Substitutions in an antibody Fv directed against a leucine-rich repeat domain from Pentapetalae

Target sequence: MLKLRWTNLSGLVPLFLSQLTNLNFLDLSFNNLTGSITLELAKLTKLGALHLDRNKLIGTIPESFGAFIENDPDLYLSHNRLTGDIPKSLGYIKFTVIDFSRNQLTGDFSMFFWDK

Starting Fv, numbered sequentially along each chain: VH: QVQLQQSDAELVKPGASVKISCKASGYTSKRNPIHWAKQKPEQGLEWIGYIDLNDGETKYNEKFKGKATLTADKSSSTAYMQLNSLTSEDSAVYFCKRYYEQHWGQGTTLTVSS VL: DIQMTQSPASLSVSVGETVTITCRASENVDKLVAWYQQKQGKSPQLLVYATVLLADGVPSRFSGSGSGTQYSLKINSLQSEDFGSYYCQHTLRYPYTFGGGTRLEIK

A model of the two together, with the target as the first chain:
């Protein structure tokens, strides 16, 4: 478990976090993180929850997040500047909680209601 | 340390049933699926299905429905695969794995011989 | 079902060469492709997942690439311990089918 919320983090999501492959919880919410979500965060395949909400993240949700098919993490990406379509691969994951609100995302959200 | 330990090799007659075990140890996430694969000699791998050790949810490759039955014992963290009505086509090595773990179970060799 | 067509079926190469193995999916698999190495008499081991992510402890001479229906595993500067069989697998939706395999042999 690693919580770094409200710590005035700025710049990119730290790449070294992707090396902590035994993490079950990661919270970087309420910071000033910028740039794109690094695709290497998908290496954290034991996560039960990922909080990146309330930052200044841009770009798309990485297609590599489809690798969360075995851990089904709660995924909080709200209140960022994310754009583009939500990757179709996420529609095959049995999410309990996803929150993409308050971004500029597009795409077909019906995929999260398919019978998996 | 070994995270998935499978039961020993089996030699059985056609028409019998067999139950292969896969004992899981070490850290698990809130979901805990154990996948199974079949590999015949000098042939490729086939995905059989999975069982989630936490809630017993199963999914099967349609090809193996009726042949394989996946069960689990939560208290011992053990997944089981029962293979029914065995024929020589069922002779193979059977592996269990956690998805995205580097190391699979060591494999269980099944030989179906008259 | 999604089919994975792997090529070549076998390769004879020397230590130090660069090798590329390919898999073609019958439909877009959204970069959810894994690669495994299996040495003779052993269980397969994960090398790469989500097309590009290296499993822990896998040397950087291994790399994956691809998108849509076309995927590759590349081994730069082949080492003697790299000989064996390689398999791709898609993990988009059930069933998670494997490619037919590639046997990598010493020339």
């Amino acid at each position: 478990m690693l919580k770094l919320r409200w710590t005035n983090l700025s710049g990119l999501v730290p790449l070294f976090l992707s090396q902590l492959t035994n993490l079950n919880f990661l919270d970087l919410s309420f910071n000033n993180l910028t740039g794109s979500i690094t695709l290497e965060l998908a290496k954290l395949t034991k996560l039960g929850a990922l909080h990146l909400d309330r930052n200044k993240l841009i770009g798309t949700i990485p297609e590599s997040f489809g690798a969360f098919i075995e851990n089904d993490p709660d995924l909080y990406l709200s209140h960022n500047r994310l754009t583009g379509d939500i990757p179709k691969s996420l529609g095959y994951i049995k999410f309990t909680v996803i929150d993409f609100s308050r971004n500029q995302l597009t795409g077909d959200f019906s995929m999260f209601f398919w019978d998996k | 340390q070994v995270q998935l330990q499978q039961s020993d090799a089996e030699l059985v007659k056609p028409g019998a049933s067999v139950k292969i075990s896969c004992k899981a140890s070490g850290y698990t996430s809130k979901r805990n699926p154990i996948h199974w694969a079949k590999q015949k000699p000098e042939q490729g791998l086939e995905w059989i299905g999975y069982i989630d050790l936490n809630d017993g949810e199963t999914k099967y490759n349609e090809k193996f429905k009726g042949k394989a039955t996946l069960t689990a014992d939560k208290s011992s963290s053990t997944a089981y695969m029962q293979l029914n009505s065995l024929t020589s086509e069922d002779s193979a090595v059977y592996f269990c794995k956690r998805y995205y773990e580097q190391h699979w179970g060591q494999g269980t060799t099944l030989t179906v011989s008259s | 079902d999604i089919q994975m067509t792997q090529s070549p079926a076998s390769l004879s190469v020397s230590v130090g060469e660069t090798v590329t193995i390919t898999c073609r999916a019958s439909e877009n698999v959204d970069k959810l492709v894994a690669w495994y190495q299996q040495k003779q008499g052993k269980s397969p081991q994960l090398l790469v997942y989500a097309t590009v992510l290296l499993a822990d402890g896998v040397p950087s001479r291994f790399s994956g690439s691809g998108s849509g229906t076309q995927y590759s595993l590349k081994i730069n500067s082949l080492q003697s311990e790299d000989f064996g069989s390689y398999y791709c697998q898609h993990t988009l939706r059930y069933p998670y089918t494997f490619g037919g395999g590639t046997r990598l042999e010493i020339k």

All structures and binding effects described here were computed, and none was measured.

1. The mutant with light L32→Y and L92→M was predicted to greatly underperform the reference (the best design so far, here the starting Fv). In CDR-L1, L32 had rested against target G66 and S89; tyrosine hydrogen-bonded to their backbones and reached target I69 and Y92. M92 kept only the contact with target Y92, and light D30 lost its hydrogen bonds to target S89, perhaps displaced by the larger ring.

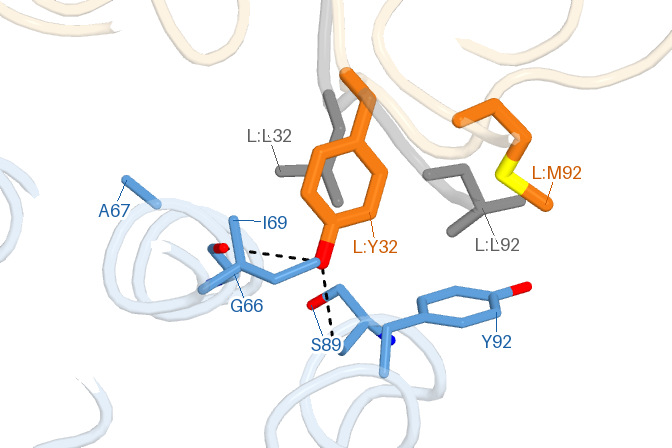
Light L32→Y and L92→M near target G66, S89 and Y92, with old side chains gray, new ones orange and target residues blue. Here and below, any dashes link polar atoms that lie close in one sampled model; the text follows the consensus of the predictions, so the two can differ.

2. The mutant with heavy R31→E and light R93→W probably bound much less strongly, according to the prediction. R31, in CDR-H1, had lain against target E70 and formed a salt bridge with target D72. Glutamate made no lasting contact, plausibly repelled by these acids, and heavy K30 also lost its bonds to target D72 and D74. W93 touched target Y92 as arginine had.

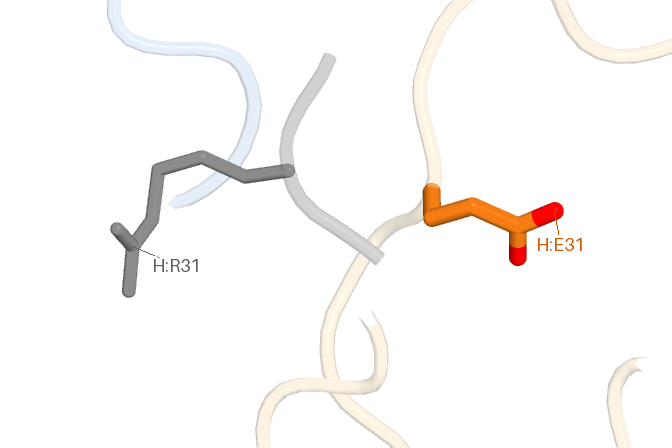
Heavy R31→E, with the old binder laid onto the new pose and no target residue near enough to draw.

3. With heavy Y100→R and light D30→Y, predicted binding strength was higher than for the reference. In CDR-H3, arginine preserved the contacts with target T45 and A67 and added hydrogen bonds to target N71 and the A42 backbone. Y30 traded hydrogen bonds to target S89 for packing against K88 and S89, and removed a negative charge near target E63. Either substitution could have helped, and both were carried forward.

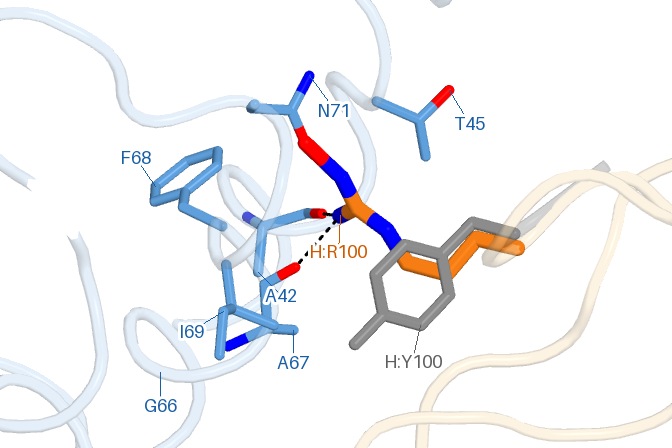
Heavy Y100→R near target A42, T45, A67 and N71.

4. Judged against the new reference, heavy Y99→L and R100→Y conferred improved predicted binding. L99 stayed against target E70, gave up target I69 and made a backbone hydrogen bond to E70. The restored Y100 lay across target T45, A67 and E70, and heavy R31 gained contacts with target E70 and N71. The hydrogen bonds of R100 therefore appeared dispensable, and this mutant became the reference.

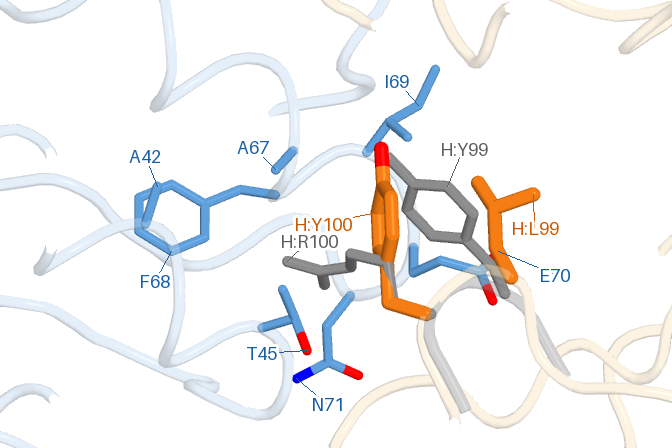
Heavy Y99→L and R100→Y near target T45, A67 and E70.

5. Heavy R31→Y and light L53→Y were predicted to leave the Fv binding far less tightly. R31 had engaged the target loop from I69 to D72, while L53, in CDR-L2, had nestled against helical target residues L39, E40, A42 and K43. The mutant could not be placed reliably, so its contacts were unknown. Lost charge pairing or crowding of the helix might have been responsible.

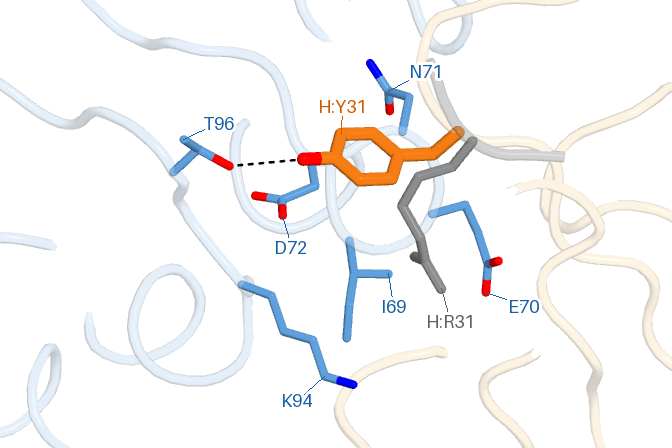
Heavy R31→Y near target E70, N71 and D72.

6. The mutant with heavy E101→D and light Y49→D fell far short of the reference in predicted binding. E101 had formed a salt bridge with target K46, which the shorter aspartate only grazed. Framework residue Y49 had leaned on target K43, whereas D49 found no stable partner despite the opposite charges. Both sites seemed to need more reach than aspartate offered, although their effects were not separated.

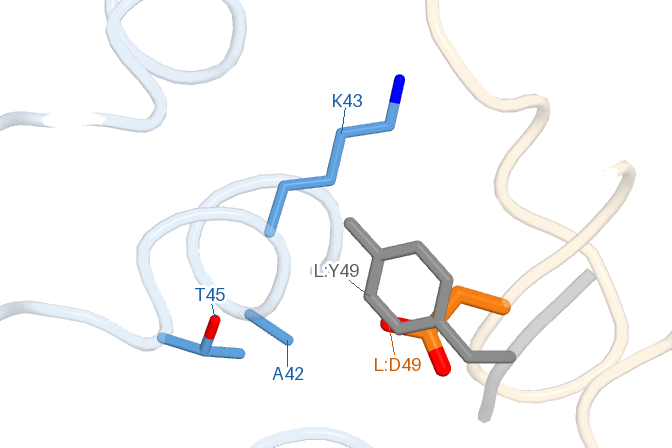
Light Y49→D near target A42, K43 and T45.

7. The mutant with heavy S29→N and light L32→Y was expected to bind much less strongly. N29 exchanged a hydrogen bond to target N71 for one to the target K46 backbone. Y32 again bonded to the backbones of target G66 and S89, while heavy L99 lost its bond to target E70. As in mutant 1, the tyrosine's added contacts accompanied a poorer result, suggesting an awkward fit.

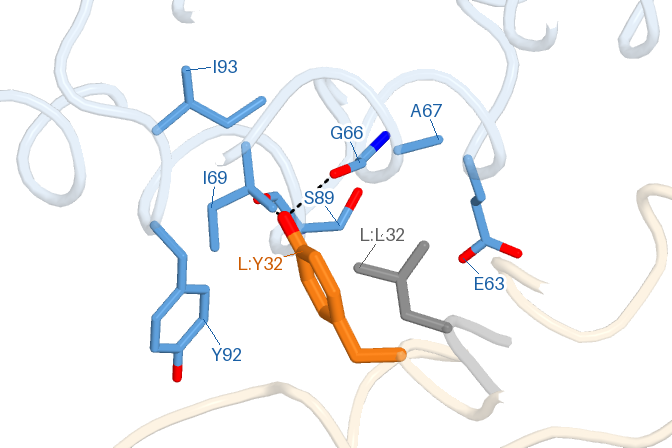
Light L32→Y near target G66, I69 and S89.

8. With heavy K30→R and P33→Y, computed binding strength seemed level with the reference, which was retained. R30 reproduced the lysine's salt bridge to target D74 and hydrogen bond to the D72 backbone, suggesting that either basic residue served. Y33 met target E70 as proline had. The salt bridge from light K31 to target E63 disappeared without evident net cost.

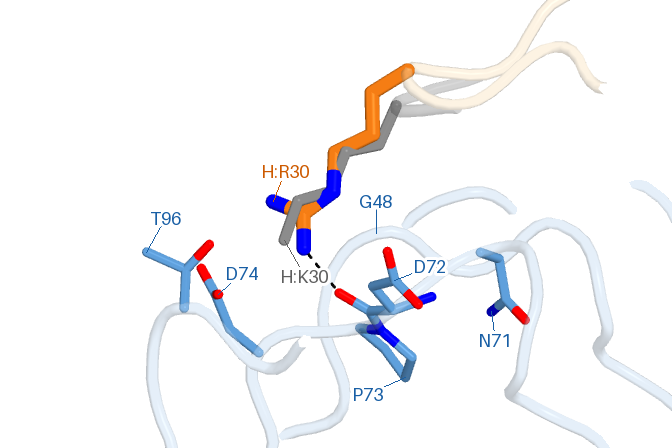
Heavy K30→R near target D72 and D74.

9. Relative to the reference, light Y30→P and L32→F sharply diminished predicted binding. Proline abandoned target K88 and S89 for target Y92. F32 spread onto target I69 and Y92, and heavy E57 lost its salt bridge to target K94. Phenylalanine lacks a hydroxyl, so ring bulk was a plausible shared problem at light 32, though proline might also have distorted the loop.

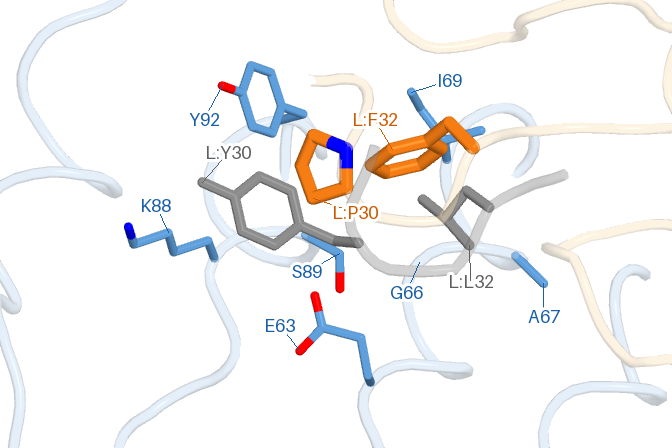
Light Y30→P and L32→F near target G66, K88, S89 and Y92.

10. Heavy R31→H and light V52→A were predicted to leave the Fv binding less tightly. Histidine kept contact with target N71 but lost I69 and E70, and a hydrogen bond replaced the salt bridge to target D72. V52 had merely brushed target L39, and alanine lost that contact. The shorter, largely neutral histidine was the likelier cause, consistent with this acidic loop favoring arginine.

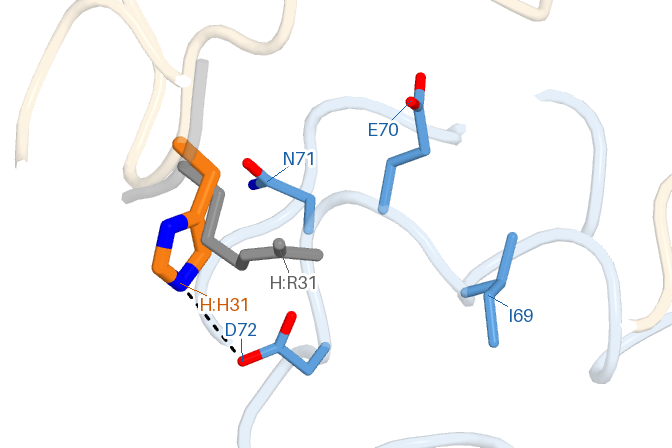
Heavy R31→H near target I69, E70, N71 and D72.

11. Predicted binding of the mutant with heavy S29→N and K59→A paralleled that of the reference, and neither substitution was kept. N29 again bonded to the target K46 backbone. In CDR-H2, alanine removed a positive charge near target K94 without apparent benefit. The tolerance of N29 here pointed to light Y32 as the main liability in mutant 7.

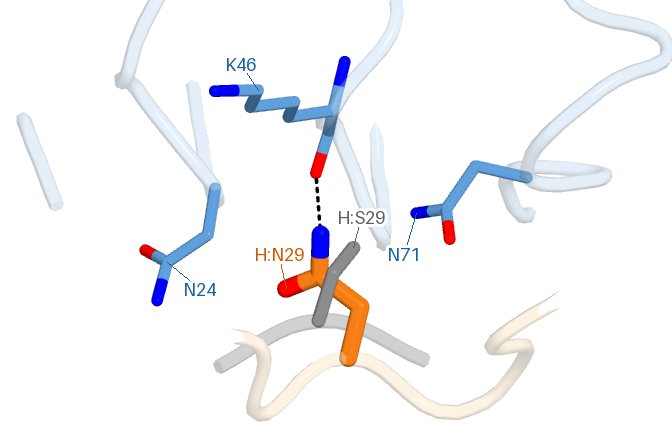
Heavy S29→N near target K46 and N71.

12. The mutant with light L53→S and L92→K probably bound far less strongly, as modelled. Serine gave up the leucine's packing along target L39, E40, A42 and K43 and scarcely reached target S64. Light L54 also lost its backbone hydrogen bond to target K43. Since K92 still touched target Y92, the uncovered helix offered the more visible explanation.

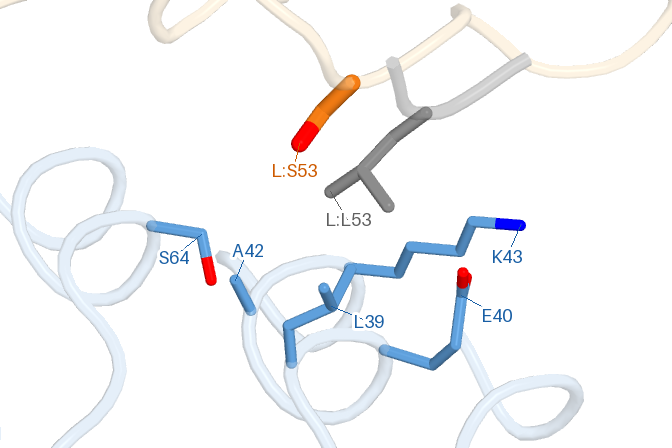
Light L53→S near target L39, E40, A42, K43 and S64.

13. With heavy K59→E and light T91→D, predicted binding strength was lower than for the reference. E59 removed the like-charge pairing with target K94 but formed no salt bridge. In CDR-L3, T91 had been at the fringe of target I69, and aspartate made no persistent contact. The contacts did not explain the decline, though a charge beside this nonpolar residue might have been costly.

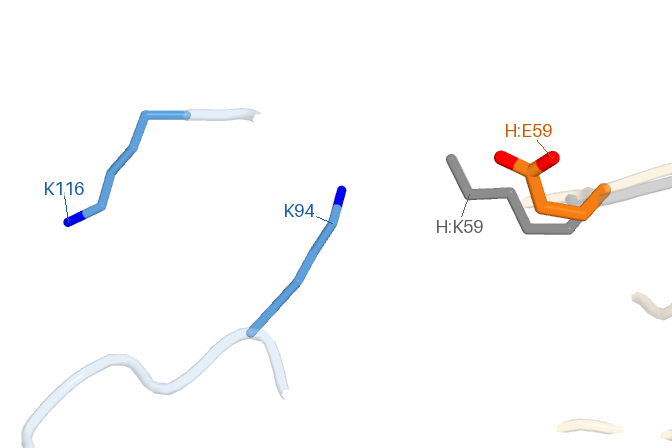
Heavy K59→E near target K94 and K116.

14. Judged against the reference, light Y30→Q and Y49→W conferred essentially no change in predicted binding and were not adopted. Q30 stayed against target K88 and S89 and hydrogen-bonded to their backbones, so a ring seemed unnecessary there. W49 extended from target K43 to A42, T45 and A67, but light L53 and L54 lost contacts with that helix, possibly offsetting the gain.

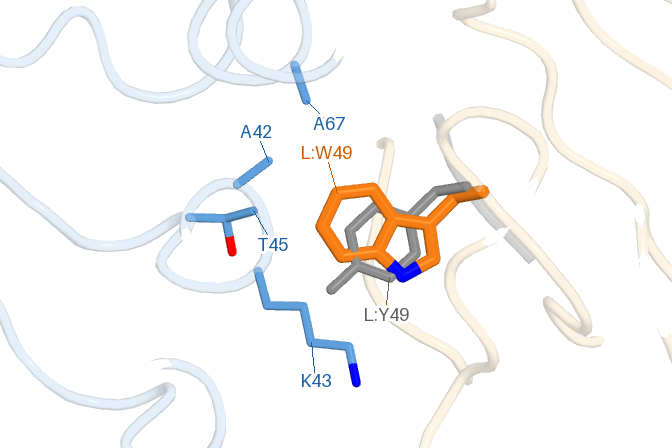
Light Y49→W near target A42, K43, T45 and A67.

15. Heavy P33→Y and light Y96→F were predicted to leave the Fv binding more tightly, and both entered the reference. Y33 kept the contact with target E70. F96 settled against target I69, which tyrosine had hardly reached, plausibly because a ring without a hydroxyl better suited that nonpolar side chain. Hydrogen bonds appeared from heavy Y50 to target K94 and from light Y94 to target E70. Y33 had brought no net gain in mutant 8, hinting that F96 mattered, although it was never tested alone.

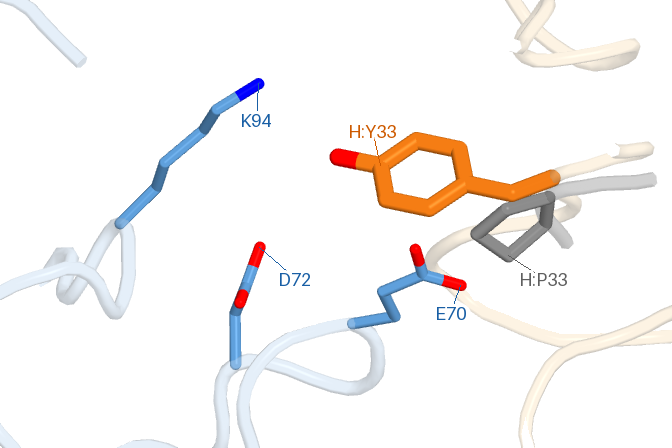
Heavy P33→Y near target E70, D72 and K94.

16. The mutant with heavy Y100→T and light F96→I underperformed the reference in predicted binding. Threonine hydrogen-bonded to target T45 but no longer reached A67. I96 lost the contact with target I69, and light Y94 lost its bond to target E70. Both smaller side chains seemed too short to cover what the rings had covered.

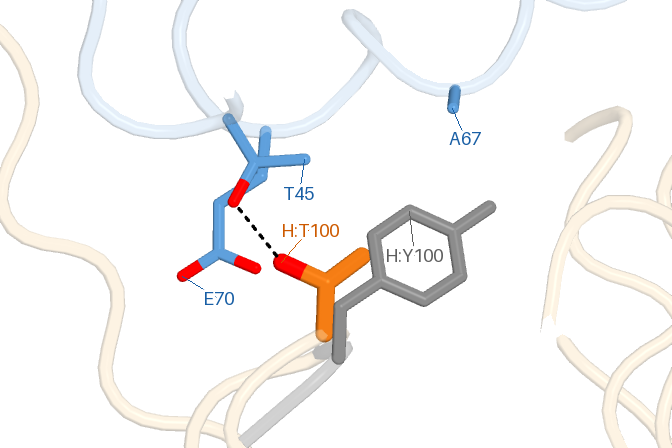
Heavy Y100→T near target T45, A67 and E70.

17. The mutant with light Y49→F and D56→L was expected to bind about as strongly as the reference, which was retained. F49 kept target K43 and added T45 and A67, suggesting that the tyrosine hydroxyl was dispensable. D56 had only skirted target T21, and leucine made no regular contact.

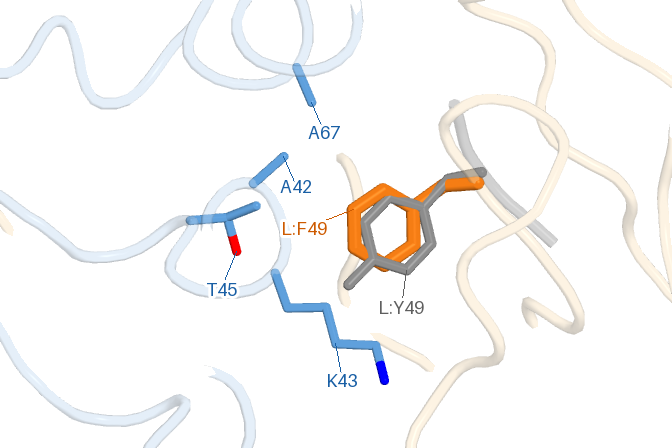
Light Y49→F near target A42, K43, T45 and A67.

Mutant 15 was the best design overall, with a confidently modelled interface and far better predicted binding than the starting Fv. It carried heavy P33→Y and Y99→L and light D30→Y and Y96→F.

Final Fv: VH: QVQLQQSDAELVKPGASVKISCKASGYTSKRNYIHWAKQKPEQGLEWIGYIDLNDGETKYNEKFKGKATLTADKSSSTAYMQLNSLTSEDSAVYFCKRLYEQHWGQGTTLTVSS VL: DIQMTQSPASLSVSVGETVTITCRASENVYKLVAWYQQKQGKSPQLLVYATVLLADGVPSRFSGSGSGTQYSLKINSLQSEDFGSYYCQHTLRYPFTFGGGTRLEIK

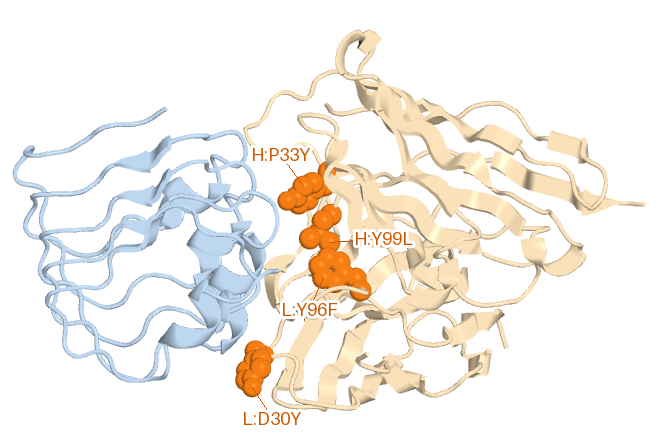
The final complex, with the target pale blue, the Fv pale orange and side chains that differ from the start shown as orange spheres.

Although substitutions were always tested in pairs, the predictions favored a consistent pattern. The acidic target patch at D72 and D74 called for a basic residue at heavy 30 and arginine at heavy 31. Target E70 was enclosed by heavy Y33, H35 and L99 and light Y94, while target K46 and K94 paired with glutamates at heavy 101 and 57. Elsewhere, the predictions favored packing: leucines at light 32 and 53, an aromatic ring at light 49 against target K43, phenylalanine at light 96 against target I69, a large residue at heavy 100 across target T45 and A67, and tyrosine or glutamine at light 30 beside target K88 and S89. They argued against rings at light 32, replacing heavy R31 or light L53, shortening heavy 100 or 101, and aspartate at light 49 or 91. Additional contacts alone did not ensure better predicted binding.